# Editing a nanobody against an RNA-binding S4 domain-containing protein

The target is an RNA-binding S4 domain-containing protein from Acidobacteriota.

Target sequence: MADRVRLDVFLDVACLAKTRSQAKELCDGGKVEVNGERAKPHRLVGAGDRIKLTLGPGRKREVVVREVRDTHVSKAEARTLYEDVTPPPTPEELALRRMAPPPAPPKGWGRPEKKDRRALERLRGRK

Starting nanobody, numbered sequentially rather than by an antibody scheme: QVQLVESGGGLVQPGRSLRLSCAASGYTLSGYPVAWYRQAPGKQRELVASIFSDGNTIYADSVKGRFTISRDNGKNTVYLQMNSLKPEDTAVYYCNVQKYNYWGQGTQVTVSS

The two are predicted to dock like this:
């Protein structure tokens, strides 16, 4: 069992990014910090490291690594690989969220005027 | 007002023990991950031990088997029991509540003959 893995692997395996490619894009775009420093996709991470993801204007996620895996696991197990320590948003972050236009939903997703709202709610935590 | 206060540091001889305490006021530590970090002169701050909200613990390799992190929710306090101290353990030790990134001011531990 590895004691440390690449940051992009961890983000993918822990389901903090949808794919390893997305994880790499987040890192290359400066959206990922490890212990307060911007981190490249190949940065090794392990238990106790704090990872901050910037996910949009005024939107962030922060986690503390519990353990790492170098292979995919179930979604339930992926959630056990870290503890979510995201603090409440600051007033500045809330203001930024209000300035960002909501993304238009994909045309097959919902029933904007129909009964697909439940399906959209289920997808928010994943996309 | 939120405060974290570390205590229990001091000067000790190699092979001795110390117990550090991190007491919180202004909020409850139970249910939050808490960590001990240390920083030696001229070095980067490093993780020593963490206790997660569910009670699971992790340790740096350099302290495994010698240090034990624990939590007493009744006293709103997290402890670091440091046994078999070595000169390499000399540092300022900091308590950190990781969810809110709260830090104490630190307590000095010096291990020297």
């Amino acid at each position: 069992m590895a004691d440390r893995v690449r940051l992009d692997v961890f983000l993918d395996v822990a389901c903090l990014a949808k794919t390893r490619s997305q994880a790499k894009e987040l890192c290359d775009g400066g959206k990922v910090e490890v212990n307060g420093e911007r981190a490249k996709p190949h940065r090794l991470v392990g238990a106790g490291d704090r990872i901050k993801l910037t996910l949009g204007p005024g939107r962030k996620r922060e986690v503390v690594v519990r353990e790492v895996r170098d292979t995919h696991v179930s979604k339930a197990e992926a959630r056990t690989l870290y503890e979510d320590v995201t603090p409440p948003p600051t007033p500045e972050e809330l203001a930024l969220r209000r300035m960002a236009p909501p993304p238009a939903p994909p045309k097959g997703w919902g029933r904007p005027e129909k009964k697909d709202r439940r399906a959209l709610e289920r997808l928010r935590g994943r996309k | 007002q939120v405060q974290l206060v570390e205590s229990g540091g001091g000067l000790v001889q190699p092979g001795r023990s110390l117990r550090l305490s991190c007491a919180a006021s202004g909020y409850t530590l139970s249910g939050y991950p808490v960590a001990w970090y240390r920083q030696a002169p001229g070095k980067q701050r490093e993780l020593v031990a963490s206790i997660f909200s569910d009670g699971n613990t992790i340790y740096a390799d350099s302290v495994k088997g010698r240090f034990t992190i624990s939590r007493d929710n009744g006293k709103n306090t997290v402890y670091l029991q440091m046994n078999s101290l070595k000169p390499e353990d000399t540092a300022v030790y900091y308590c950190n509540v990781q969810k809110y990134n709260y830090w104490g001011q630190g307590t000095q531990v010096t291990v020297s003959s």

Every structure and outcome here is a computed prediction, and nothing has been measured.

## 1. Tyr100 to Ile

The first design edits the binder's Tyr100, which sits in CDR3 against target Pro88. Were the binder to take on Ile here, the predicted result would be a loss of binding. No reliable binding pose emerges. Aromatic rings stack well on proline, and a branched aliphatic side chain probably cannot replace that flat face.

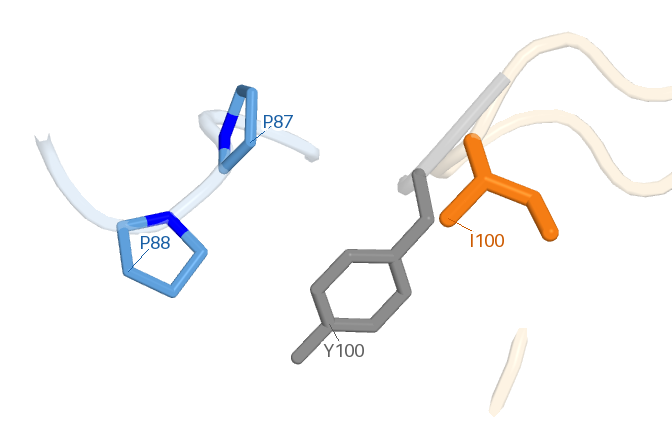
Tyr100 to Ile near target Pro87 and Pro88, with the old side chain gray, the new one orange and target residues blue. Only one of the repeated predictions is pictured each time, with dashes for its possible hydrogen bonds; some don't hold up in repeat predictions, and the text doesn't count them.

## 2. Phe52 to Val

The binder's Phe52, in CDR2, rests against target Val64, Arg66 and Glu83. With Val in its place, predicted affinity decreases relative to the parent. The placement of the binder becomes uncertain. Valine is still hydrophobic, but likely too short to span this patch.

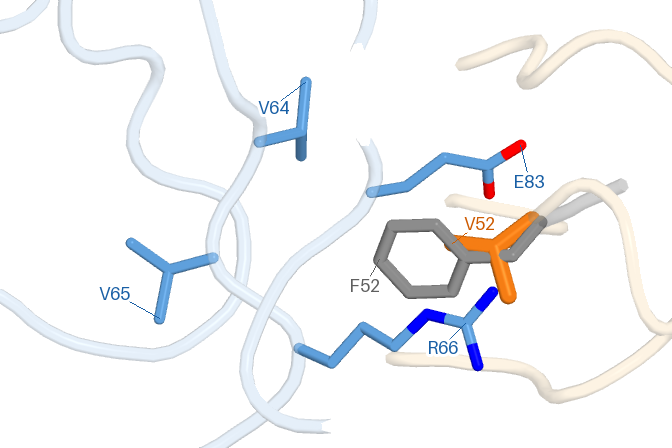
Phe52 to Val, overlaid on the parent's pose, with target Val64, Val65, Arg66 and Glu83.

## 3. Ser53 to Asp

Next door, the binder's Ser53 hydrogen-bonds to target Glu83 through both backbone and side chain. Carrying Asp53, the binder is predicted to bind worse than the parent. It finds no convincing pose. The edit swaps a hydrogen-bond donor for a negative charge beside a glutamate, so repulsion is a plausible cause.

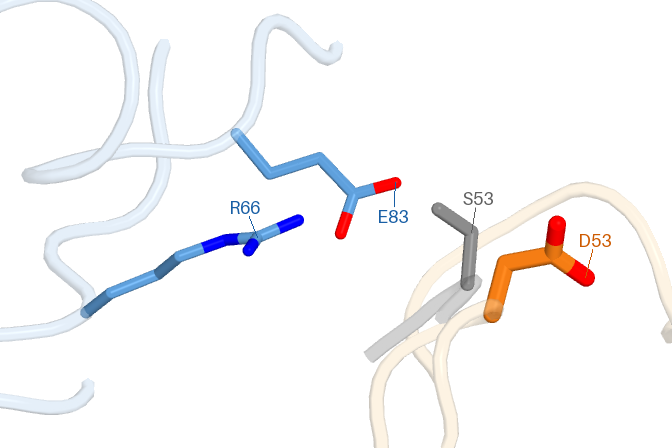
Ser53 to Asp, superimposed on the parent's pose, beside target Arg66 and Glu83.

## 4. Gln98 to Pro

The binder's Gln98, in CDR3, touches target Val64. After the edit to Pro, computed affinity is much higher, and this design becomes the parent.

Pro98 keeps the Val64 contact, while the neighboring Lys99, already against target Val85, now also reaches Thr86 and Pro87. Proline restricts the backbone, so it may hold CDR3 in a shape that lies well along this target loop.

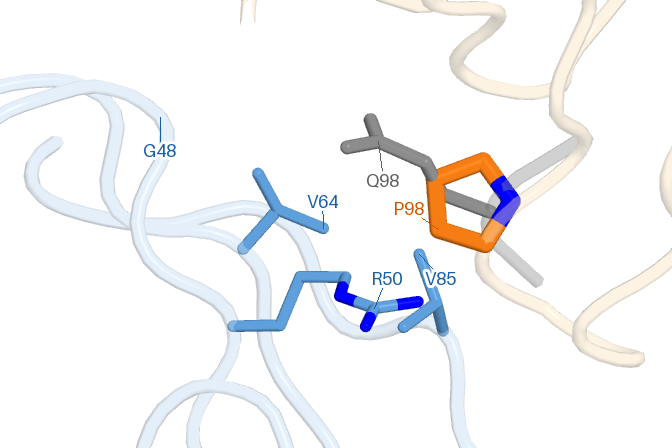
Gln98 to Pro, with target Gly48, Arg50, Val64 and Val85.

## 5. Asn101 to Gly

In the new parent, CDR3's Asn101 hydrogen-bonds to target Arg50. For the edit to Gly, the predicted direction of binding is sharply downward. No dependable pose remains. Glycine removes the amide that accepts the bond and also loosens the backbone, and either could matter.

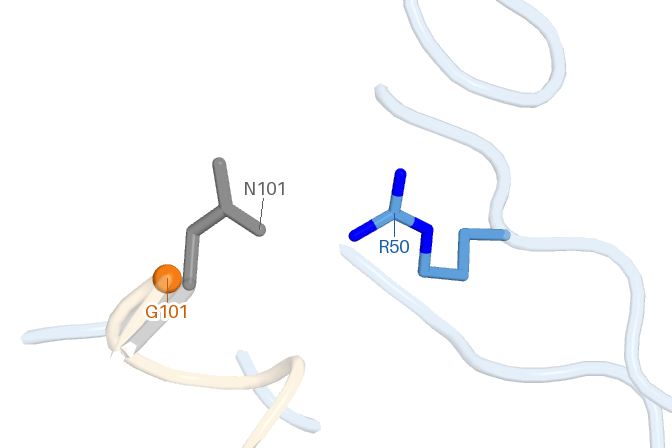
Asn101 to Gly, placed on the parent's pose, near target Arg50.

## 6. Lys99 to Leu

The binder's Lys99 lies along target Val85, Thr86 and Pro87. Should Leu be adopted here, the target is expected to be held far more weakly. The complex has no well-defined arrangement. Leucine might seem suited to these largely nonpolar neighbors, but lysine's long, unbranched chain probably follows the surface better while leaving its charge in water.

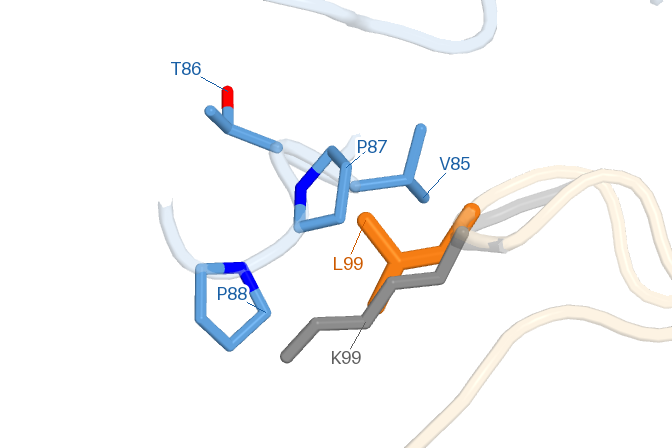
Lys99 to Leu, overlaid on the parent's pose, along target Val85, Thr86, Pro87 and Pro88.

## 7. Pro33 to Val

The binder's Pro33, in CDR1, sits against target Glu83 and Val85. Were it to become Val, the result would be an improvement in predicted binding. The edit is carried forward alongside Pro98.

Val33 touches the same residues, but its surroundings adjust. The binder's Phe52 gains target Val65, Pro98 gains target Arg50, and Asn96 takes over the Arg50 hydrogen bond from Asn101. Valine may preserve the nonpolar contact while letting the binder settle more snugly.

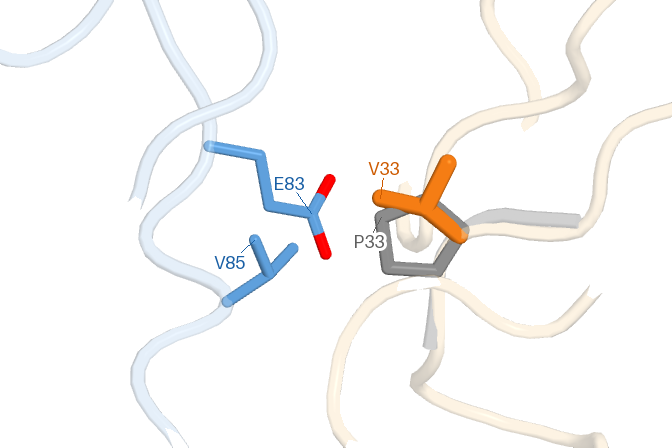
Pro33 to Val, facing target Glu83 and Val85.

## 8. Phe52 to Val

This design repeats the Phe52 edit in the current parent, where the ring covers target Val64, Val65, Arg66 and Glu83. Following the switch to Val, modelled affinity drops steeply against that parent. Again there is no trustworthy pose, which suggests that Pro98 and Val33 cannot make up for the missing ring.

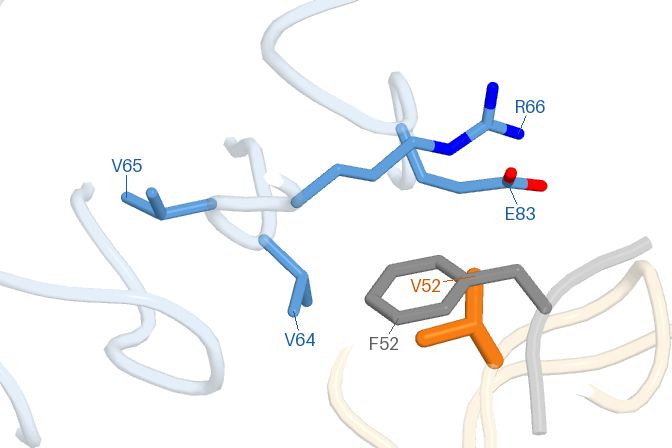
Phe52 to Val in the later parent, with target Val64, Val65, Arg66 and Glu83.

## 9. Val33 to Ser

The binder's Val33 contacts target Glu83 and Val85. Carrying Ser33 instead, the binder is predicted to bind much worse than the parent.

Serine hydrogen-bonds to Glu83, and the binder's Asn101 regains its bond to target Arg50. However, position 33 leaves Val85, and the binder's Phe52 leaves target Val65. The nonpolar contact that both proline and valine supply seems worth more here than added hydrogen bonds.

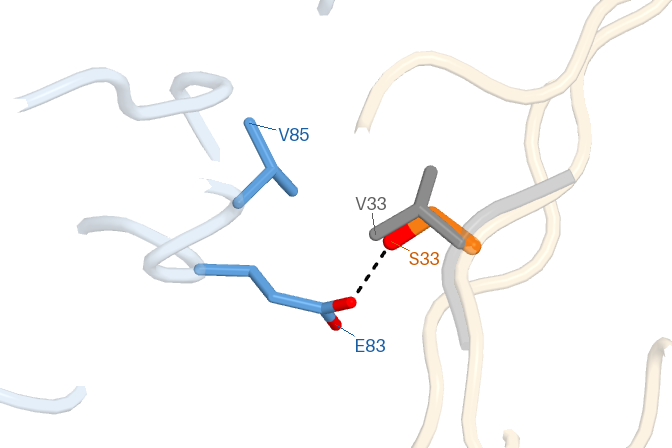
Val33 to Ser, beside target Glu83 and Val85.

## 10. Tyr100 to Asp

The binder's Tyr100 still leans on target Pro88. After the edit to Asp, expected affinity is far lower. Asp100 only grazes target Pro87. A short, charged side chain prefers water and probably offers these prolines little to stack against.

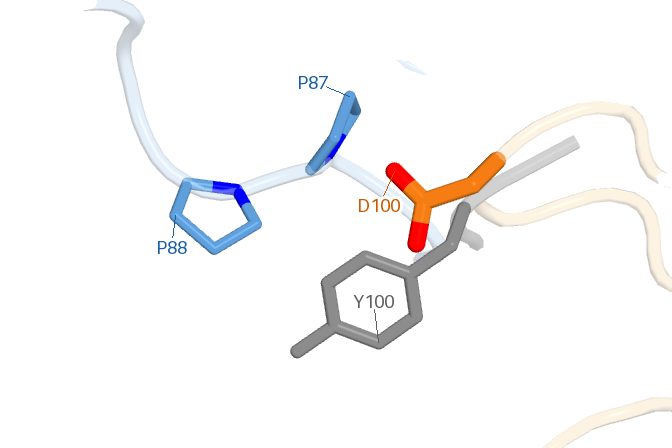
Tyr100 to Asp, near target Pro87 and Pro88.

## 11. Phe52 to Pro

The binder's Phe52 spans target Val64, Val65, Arg66 and Glu83. With Pro here, the forecast for binding points strongly downward. The binder has no credible placement. Like valine, proline lacks the reach of the aromatic ring, and it may also distort the backbone leading into Ser53.

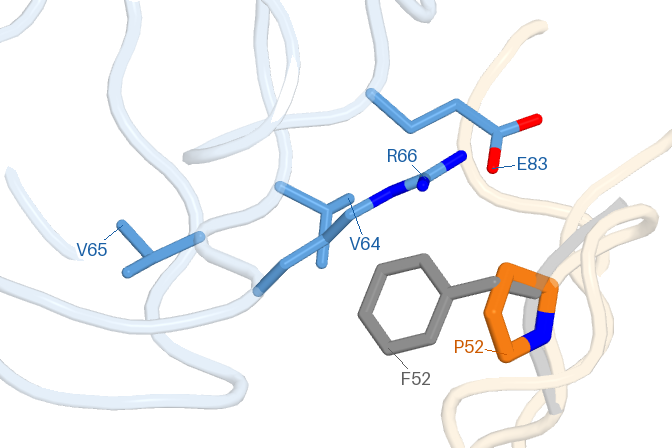
Phe52 to Pro, laid over the parent's pose, with target Val64, Val65, Arg66 and Glu83.

## 12. Tyr32 to Asn

The binder's Tyr32, in CDR1, only brushes target Glu83. Should Asn replace it, the target is predicted to be held more tightly. This design becomes the parent, now carrying Asn32, Val33 and Pro98.

Asn32 makes no persistent contact with the target, and the hydrogen bond to target Arg50 passes from the binder's Asn96 back to Asn101. These contacts do not clearly explain the gain, which may come indirectly from loop shape.

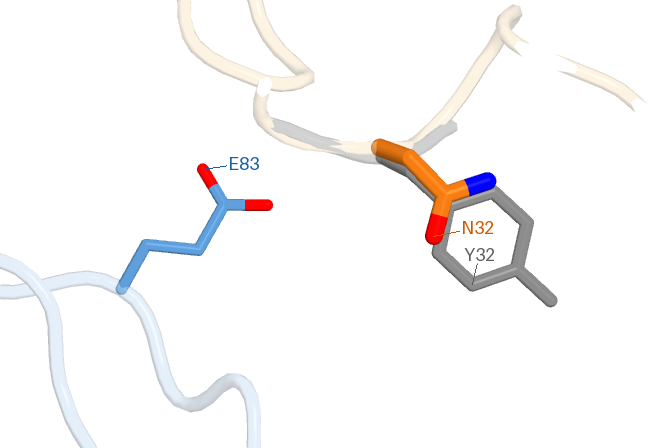
Tyr32 to Asn, shown with target Glu83.

## 13. Ile58 to Gly

The binder's Ile58, in CDR2, rests on target Ala47. Were the binder to take on Gly here, a large loss of binding would be expected.

Gly58 just skims target Ala47 and Gly48. The binder's Ser50 gains a hydrogen bond to the Gly48 backbone, and its Asp61 and Lys64 form salt bridges with target Arg4 and Asp3, respectively. Meanwhile, the binder's Phe52, Tyr100 and Asn101 lose target Glu83, Pro87 and Arg50, respectively. Without isoleucine's bulk, the binder may tilt toward peripheral polar contacts at the expense of central ones.

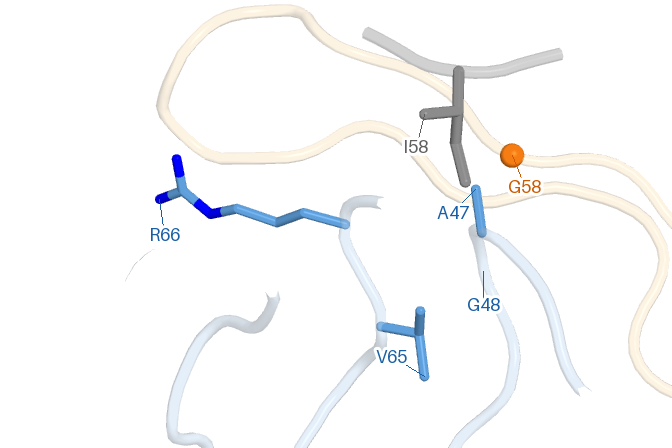
Ile58 to Gly, with target Ala47, Gly48, Val65 and Arg66.

## 14. Asn101 to Thr

The binder's Asn101 is hydrogen-bonded to target Arg50 in this parent. Following the edit to Thr, predicted affinity decreases greatly by comparison.

Thr101 has no lasting target contact, and the binder's Tyr100 slips off target Pro87. Threonine is polar but probably has the wrong reach and shape. Since design 7 improved without the Asn101 bond, asparagine may also matter for CDR3's conformation.

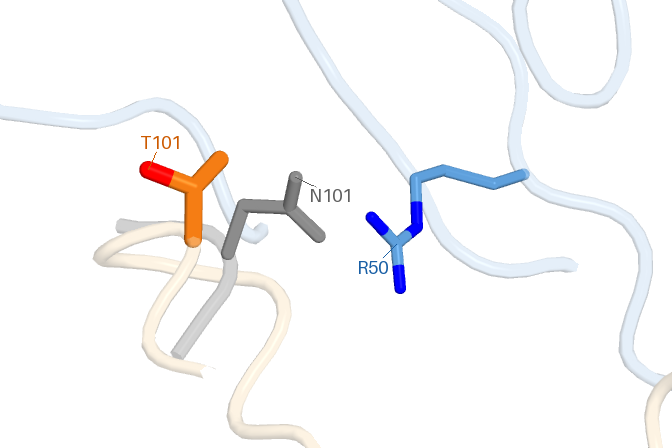
Asn101 to Thr, near target Arg50.

## 15. Pro98 to Gly

The binder's Pro98 nestles against target Arg50 and Val64. Carrying Gly98, the binder is modelled as binding far worse than the parent.

The binder gains backbone hydrogen bonds from Gly98 to target Arg50 and from Val33 to target Glu83. It loses the Val64 contact at position 98, Val33's contact with target Val85 and Asn101's bond to Arg50. With proline beating both glutamine and glycine, a rigid, nonpolar ring looks like what this site rewards.

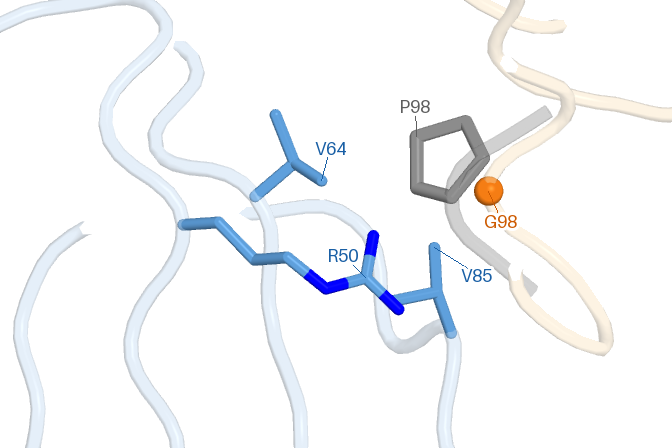
Pro98 to Gly, with target Arg50, Val64 and Val85.

## 16. Tyr100 to Val

In this parent, the binder's Tyr100 lies against target Pro87 and Pro88. After the edit to Val, predicted affinity is lower.

Val100 makes no consistent target contact, and the binder's Lys99 loses Pro87. Its Ile58 picks up target Gly48, and Asn96 replaces Asn101 at target Arg50. As with Ile and Asp, the likely problem is the missing aromatic face.

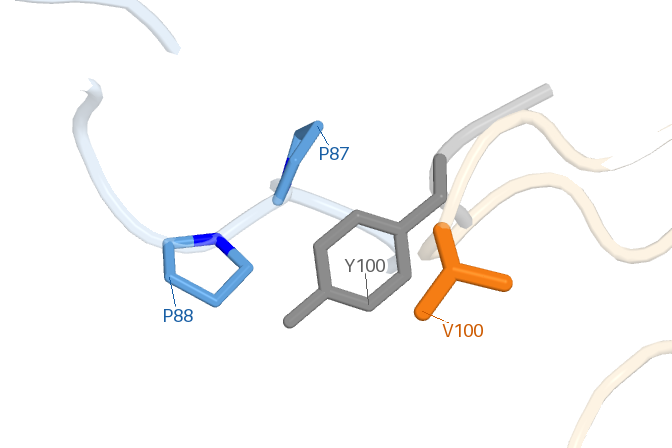
Tyr100 to Val, beside target Pro87 and Pro88.

## What this target wants from a binder

The best design overall is design 12, which combines Tyr32 to Asn, Pro33 to Val and Gln98 to Pro. It is predicted to bind far better than the starting nanobody, with a confidently modelled interface.

Final sequence: QVQLVESGGGLVQPGRSLRLSCAASGYTLSGNVVAWYRQAPGKQRELVASIFSDGNTIYADSVKGRFTISRDNGKNTVYLQMNSLKPEDTAVYYCNVPKYNYWGQGTQVTVSS

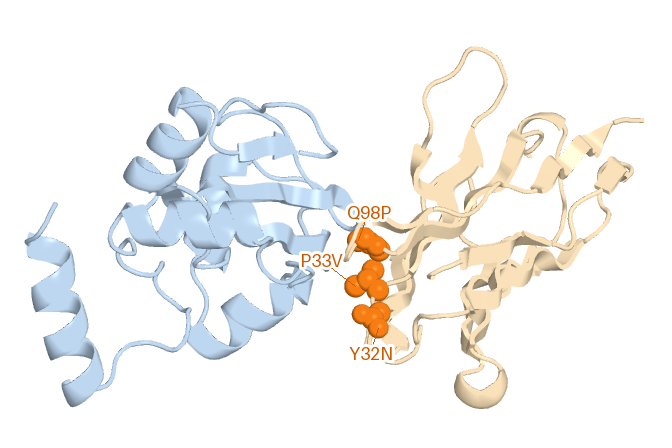
The whole final complex, with the target pale blue, the binder pale orange and side chains that differ from the start as orange spheres.

The predictions favor aromatic rings at binder positions 52 and 100: Phe over target Val64, Val65, Arg66 and Glu83, and Tyr against target Pro87 and Pro88. They also favor compact nonpolar side chains, with Val33 on target Glu83 and Val85, Pro98 on target Arg50 and Val64, and Ile58 on target Ala47. The long chain of Lys99 suits target Val85 and Pro87.

The preferred polar residues are neutral: Ser53 facing target Glu83, Asn101 facing target Arg50, and Asn32 for less clear reasons. The binder's Asp54 also forms a salt bridge with target Arg66, and its framework Leu47 touches target Gly48, though neither binder residue was varied.

The predictions argue against replacing either aromatic ring with something smaller, putting a negative charge beside target Glu83, or using glycine at binder positions 58, 98 or 101. Above all, they favor keeping close nonpolar contacts over trading them for new hydrogen bonds or salt bridges.